Side-chain replacements in a minibinder against a Clostridium bL25 protein

The starting design was a helical minibinder of 94 residues, modelled against the L25 domain-containing large ribosomal subunit protein bL25 from Clostridium. It lay across several target strands and a positively charged loop and helix.

Target sequence, possibly one domain of the protein: MLNANKRDVKIKCRKFRNNGKATGVINRKNGDNISISVKISDLDKFLAKHGDHSDLEINLEGEVINTSIIEVQRDLLVHNAININLREI

Starting design: SEEVRRIAEKFIEIFKSEDPDEDKAYQLKDEAYKLDSSDARWAVAEIVEDNLTDEEKERAIEFLRKYFGIDPKDIYSTSFAELLNRIFYVEKNN

Binder helix 3 supplied most of the interface. Its W42 rested against target C13, Q73, I82 and N83, while S38 hydrogen-bonded to target E71, D39 to the backbone of target R74, and A43 touched target L76. Further along, binder E46 and D50 formed salt bridges with target R17 and R14, respectively, and binder E49 lay against target K12. From helices 5 and 6, binder K73, D74, S77 and E82 reached target D32, N33, S35, R7 and V25.

All structures and binding outcomes described here were computed, and none was measured. Each mutant carried replacements in the binder and was compared with the parent sequence, meaning the best design up to that point.

Two changes were made to the binder: D39->N and K57->V. The predicted outcome for binding was a large improvement. N39 kept the aspartate's contacts with target Q73 and R74, and V57 gave up a glancing contact with target K12. Binder E46 settled against target C13 and R14, and the binder L52 backbone bonded to target K12, although binder E82 lost its salt bridge to target R7. Removing a lysine near a positive surface may have helped, but neither replacement was tested alone. This mutant became the parent sequence.

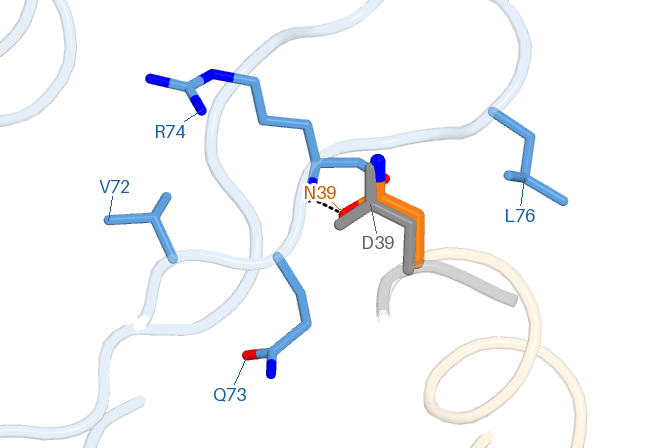
D39->N beside target Q73 and R74, with the old side chain gray, the new one orange and target residues blue. Only one of the repeated predictions is pictured each time, with dashes for its possible hydrogen bonds; the text follows the consensus of the predictions, so the two can differ.

For E46->Q, E49->W and S77->Y, the predicted binding outlook was strongly negative. The mutant could not be placed reliably on the target. In the parent sequence, E46 paired with target R14 and R17, E49 lay against target K12, and S77 touched target N33. Lost charge attraction and added bulk were both plausible causes.

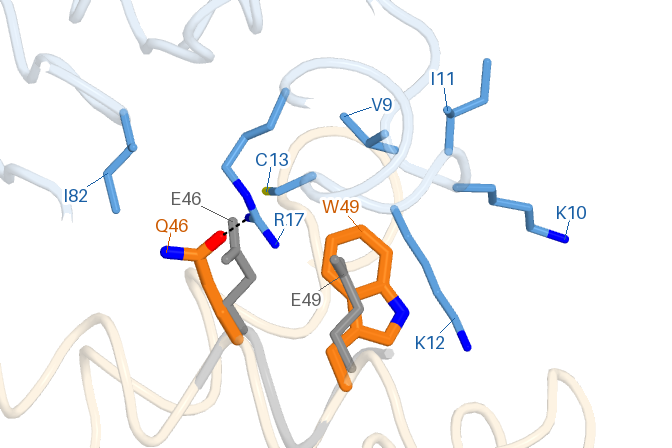
E49->W and E46->Q with target K12, C13 and R17.

Computed for D54->N, Y76->E and I87->V was tighter binding to the target. N54 grazed target K10 as well as K12, position 76 still only brushed target V9, and position 87 made no lasting contact. These marginal contacts did not explain the gain. All three replacements were carried into the parent sequence.

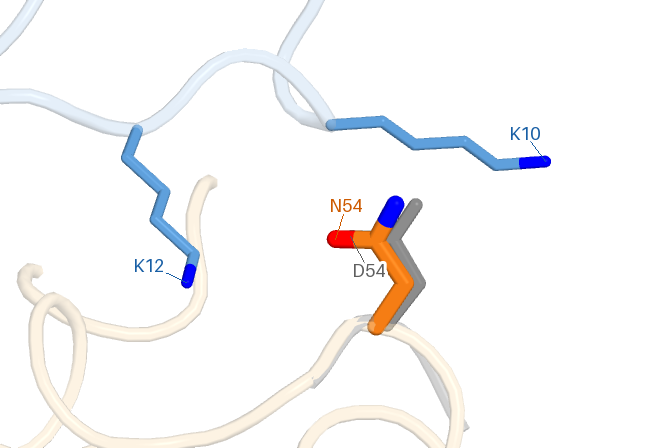
D54->N with target K10 and K12.

With N39->R and R86->K, predicted binding suffered greatly. R39 spread onto target D75, L76 and H79, but lost the hydrogen bond to the target R74 backbone and brought its positive charge near that arginine, suggesting repulsion. K86 traded faint contacts with target V25, N27 and N33 for one with target N85.

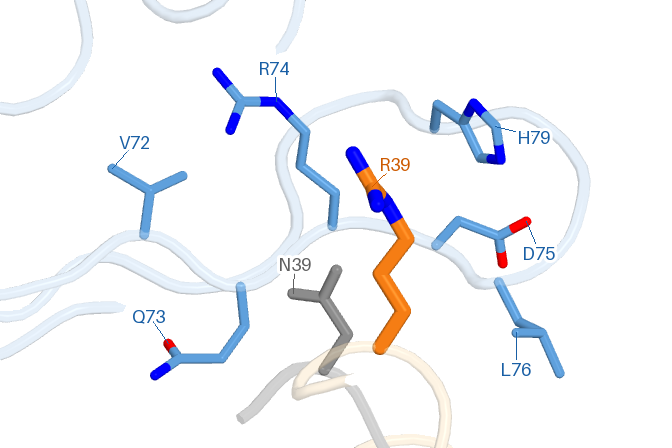
N39->R with target R74, D75, L76 and H79.

Modelled affinity following W42->F and E46->Q decreased sharply relative to the parent sequence. The smaller ring no longer reached target C13, and Q46 touched target R17 without the former salt bridges to target R14 and R17. Since glutamine is close to glutamate in size, the missing charge probably contributed.

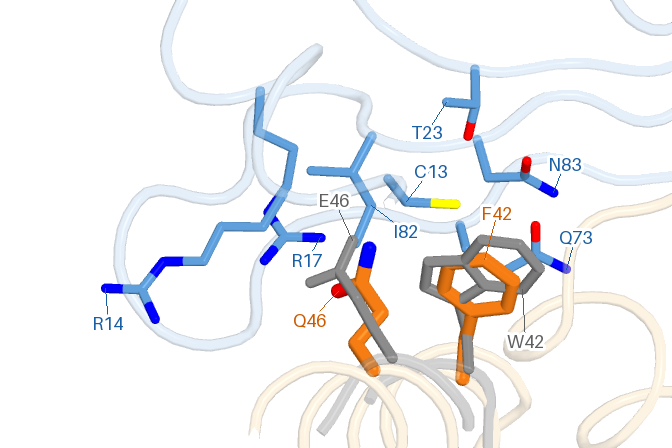
W42->F and E46->Q with target C13, R14, R17 and I82.

The binder next received N39->Y and N54->Q. The predicted outcome was a large decline, with no dependable bound arrangement. A bulky ring may have fitted poorly where N39 had bonded to the target R74 backbone, whereas N54 had only skimmed the target.

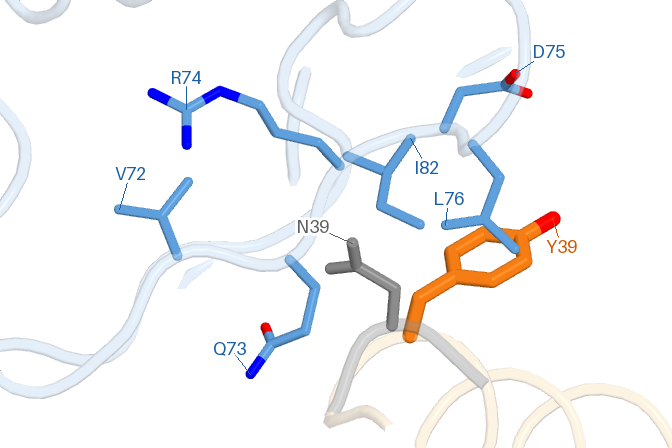
N39->Y with target Q73, R74 and L76.

For S38->I and E49->M, the computed outlook was strongly negative, and the binder's placement was uncertain. S38 had hydrogen-bonded to target E71, and E49 to the backbone of target C13. Two hydrophobic side chains would be poor substitutes in those polar interactions.

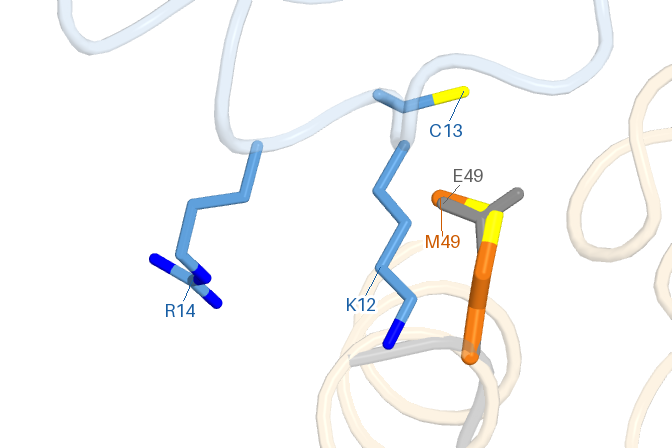
E49->M, with the mutant laid onto the earlier design's pose, beside target K12, C13 and R14.

Weaker binding was computed for L52->I, N54->S and K73->Q. I52 kept its backbone hydrogen bond to target K12, an interaction that needs no particular side chain. S54 lost the light contacts with target K10 and K12, and Q73 bonded to target D32 instead of the target G31 backbone. The cost could not be assigned to one replacement.

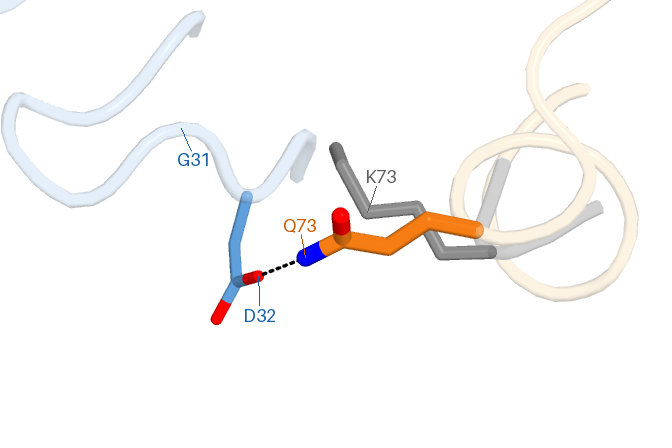
K73->Q with target G31 and D32.

In the case of E46->L, E49->D and E76->P, predicted binding suffered badly. L46 touched target C13 but could not pair with target R14 or R17. D49 formed a salt bridge with target K12 while losing the bond to the target C13 backbone, and binder W42 also lost contact with that cysteine. P76 still hardly met target V9, though proline may have strained its helix.

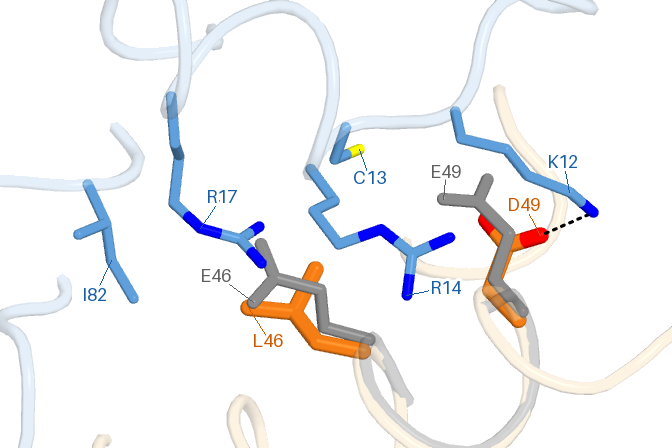
E46->L and E49->D with target K12, C13, R14 and R17.

Predicted affinity following E46->D, L52->S and E76->K was roughly maintained. The shorter D46 kept both salt bridges to target R14 and R17, suggesting that charge mattered more than length there. S52 retained the backbone bond to target K12, and K76 stayed at the fringe near target V9. The parent sequence was kept unchanged.

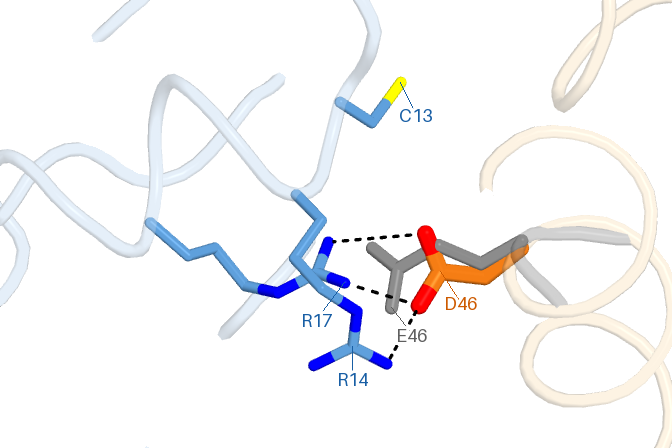
E46->D with target C13, R14 and R17.

Another mutant combined W42->F and T78->F. The predicted outcome for binding was a decline. F42 again lost target C13, while F78 pressed against target V25 and N33, where threonine had made little contact. Binder E82 lost its hold on target V25, so the new ring may have merely displaced existing packing.

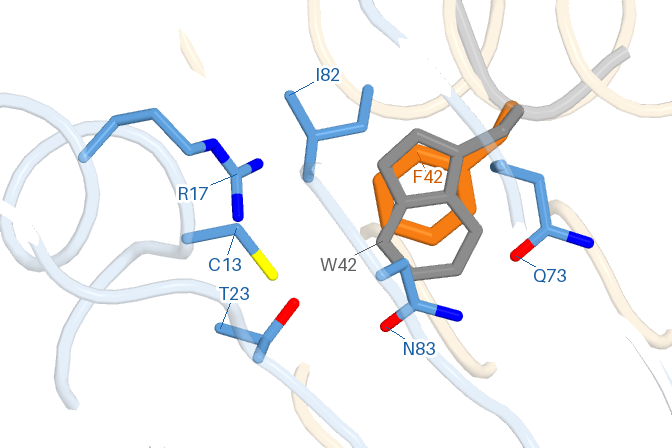
W42->F with target C13, Q73, I82 and N83.

For S38->T and S79->I, the modelled outlook was strongly negative. T38 kept the hydrogen bond to target E71 and added one to target Q73, and I79 extended the serine's contact with target V9 to target R7 and C13. The added contacts did not explain the decline, although branched side chains may have crowded sites suited to serine.

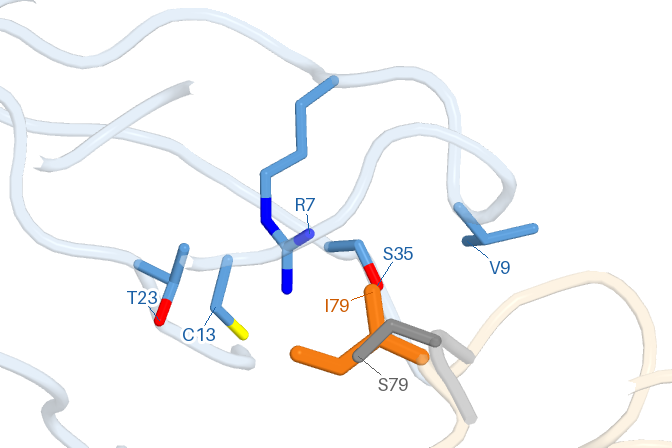
S79->I with target R7, V9 and C13.

Computed for A43->F, K73->N and T78->Q was much weaker binding. F43 lay against target I82 instead of target L76, N73 lost the bond to the target G31 backbone, and Q78 remained peripheral. A large ring in place of alanine could have disturbed the seating of helix 3, but its effect was not isolated.

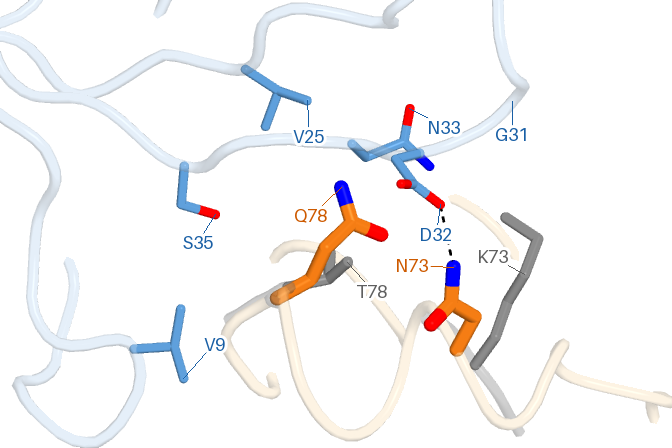
T78->Q and K73->N with target V25, G31, D32 and N33.

With S38->Q and R86->L, predicted binding suffered heavily. The longer Q38 bonded to the backbone of target V72 in place of target E71, and L86 lost the arginine's faint contacts. Binder S79 and E82 also came away from target V9 and V25, suggesting that this side of the interface had loosened.

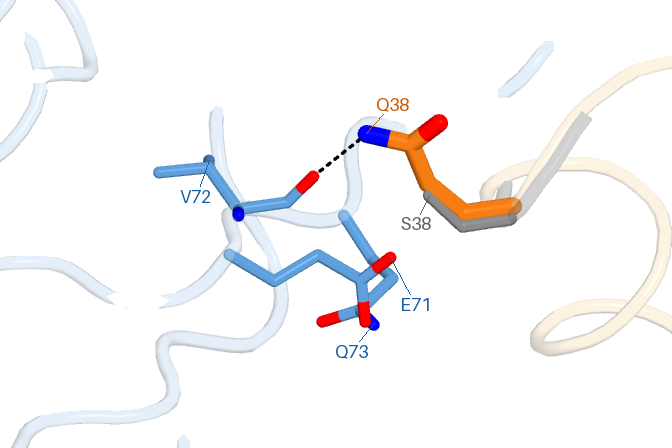
S38->Q with target E71, V72 and Q73.

Expected affinity following N39->D, W42->Y and E46->L decreased. The restored D39 made the same contacts as asparagine. Y42 gained a hydrogen bond to target N83 but lost target C13, and L46 touched that cysteine in place of pairing with target R14 and R17. The new bond apparently did not offset the losses.

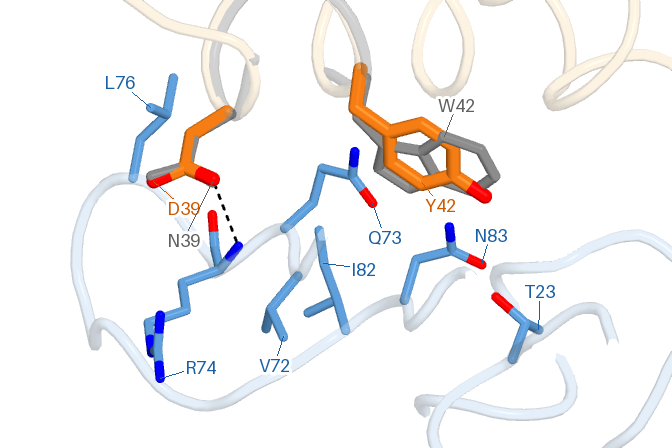
W42->Y and N39->D with target Q73, R74, I82 and N83.

The replacements S77->L and R86->V were then made together. The predicted outcome was a large decline. L77 kept the backbone bond to target S35 and added packing against target N33, while V86 had no stable contact. Binder E46 lost its salt bridge to target R14 and binder K73 its bond to target G31, possibly reflecting a wider shift in fit.

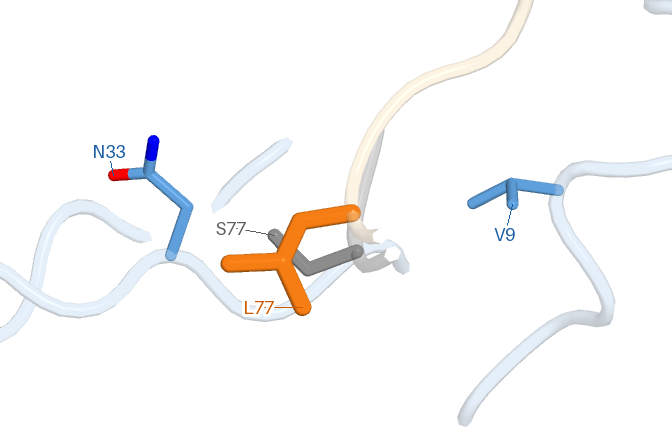
S77->L with target V9 and N33.

For V4->M, A40->Y and W42->F, the computed outlook was negative. M4 and Y40 both leaned on target L76, which their predecessors had only grazed, and this time F42 retained target C13. However, binder E49 and L52 lost their hydrogen bonds to target C13 and K12. Extra bulk at one end of helix 3 may have unsettled the other.

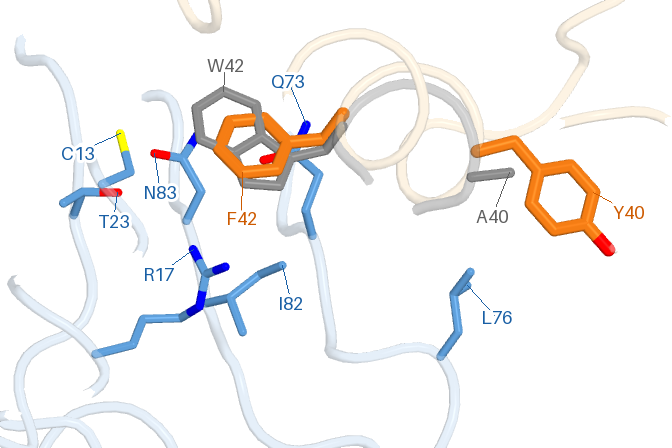
W42->F and A40->Y with target C13, Q73, L76 and I82.

Weaker binding was computed for A40->V and K73->Q. V40 engaged target L76 no more than alanine had, and Q73 lost the bond to the target G31 backbone without finding another partner. Lysine's longer reach and positive charge may have suited this site beside the acidic target D32.

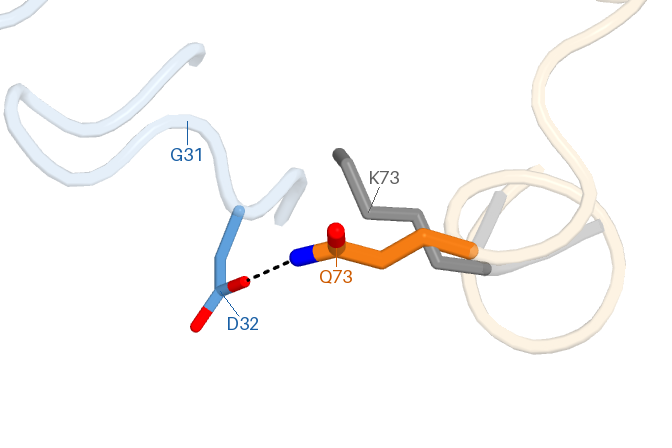
K73->Q with target G31 and D32.

As for A40->E and R86->S, predicted binding suffered greatly. E40 placed a charged side chain against the hydrophobic target L76, S86 lost the light contacts with target V25, N27 and N33, and binder K73 released target G31. Every mutant lacking binder R86 fared much worse, suggesting a role beyond its sparse contacts, though each also carried another replacement.

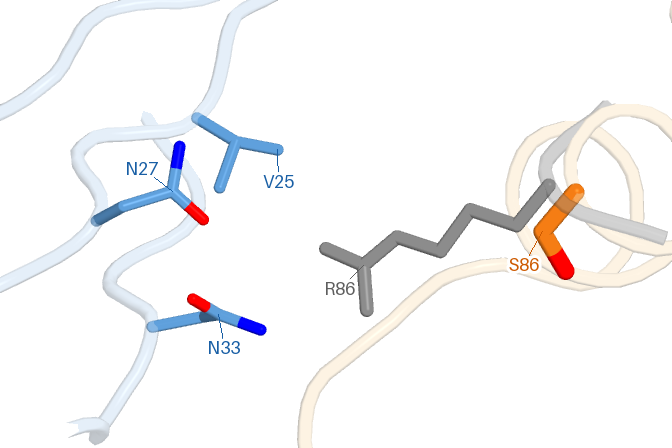
R86->S with target V25, N27 and N33.

The best design overall was the third mutant, which had accumulated D39->N, D54->N, K57->V, Y76->E and I87->V. It was predicted to bind far better than the starting design, and its interface was modelled with confidence.

Final design: SEEVRRIAEKFIEIFKSEDPDEDKAYQLKDEAYKLDSSNARWAVAEIVEDNLTNEEVERAIEFLRKYFGIDPKDIESTSFAELLNRVFYVEKNN

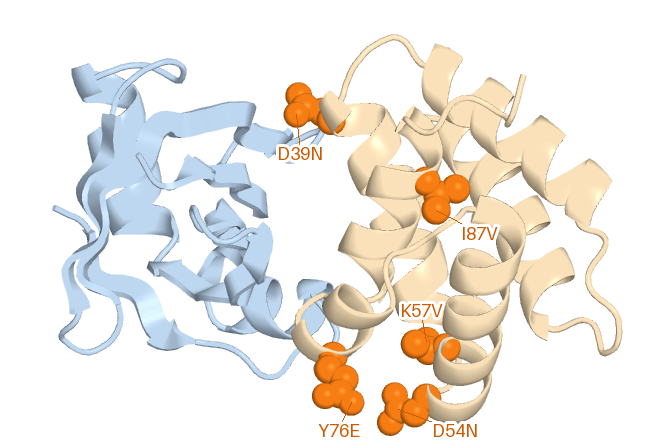
The whole final complex, with the target pale blue, the binder pale orange and side chains that differ from the start as orange spheres.

Because replacements were always combined, the preferences at single positions remain inferences. The predictions favored an interface carried by binder helix 3, with tryptophan at 42 spanning target C13, Q73, I82 and N83, and an acid at 46, either glutamate or aspartate, facing target R14 and R17. Binder E49, D50 and the backbone of residue 52 supported this by holding target K12, C13 and R14. At the other end of the helix, the predictions favored compact side chains: serine at 38 for target E71, asparagine at 39 for the target R74 backbone, and alanines at 40 and 43 beside target L76.

Elsewhere on the binder, they favored keeping K73 near target G31, serines at 77 and 79 against target S35 and V9, and R86 at the rim. Binder D74 and E82 met target N33 and V25 but were never varied. The predictions weighed against neutralizing position 46, shrinking the ring at 42, placing a positive charge beside target R74, or enlarging the small interface residues, even where doing so added contacts.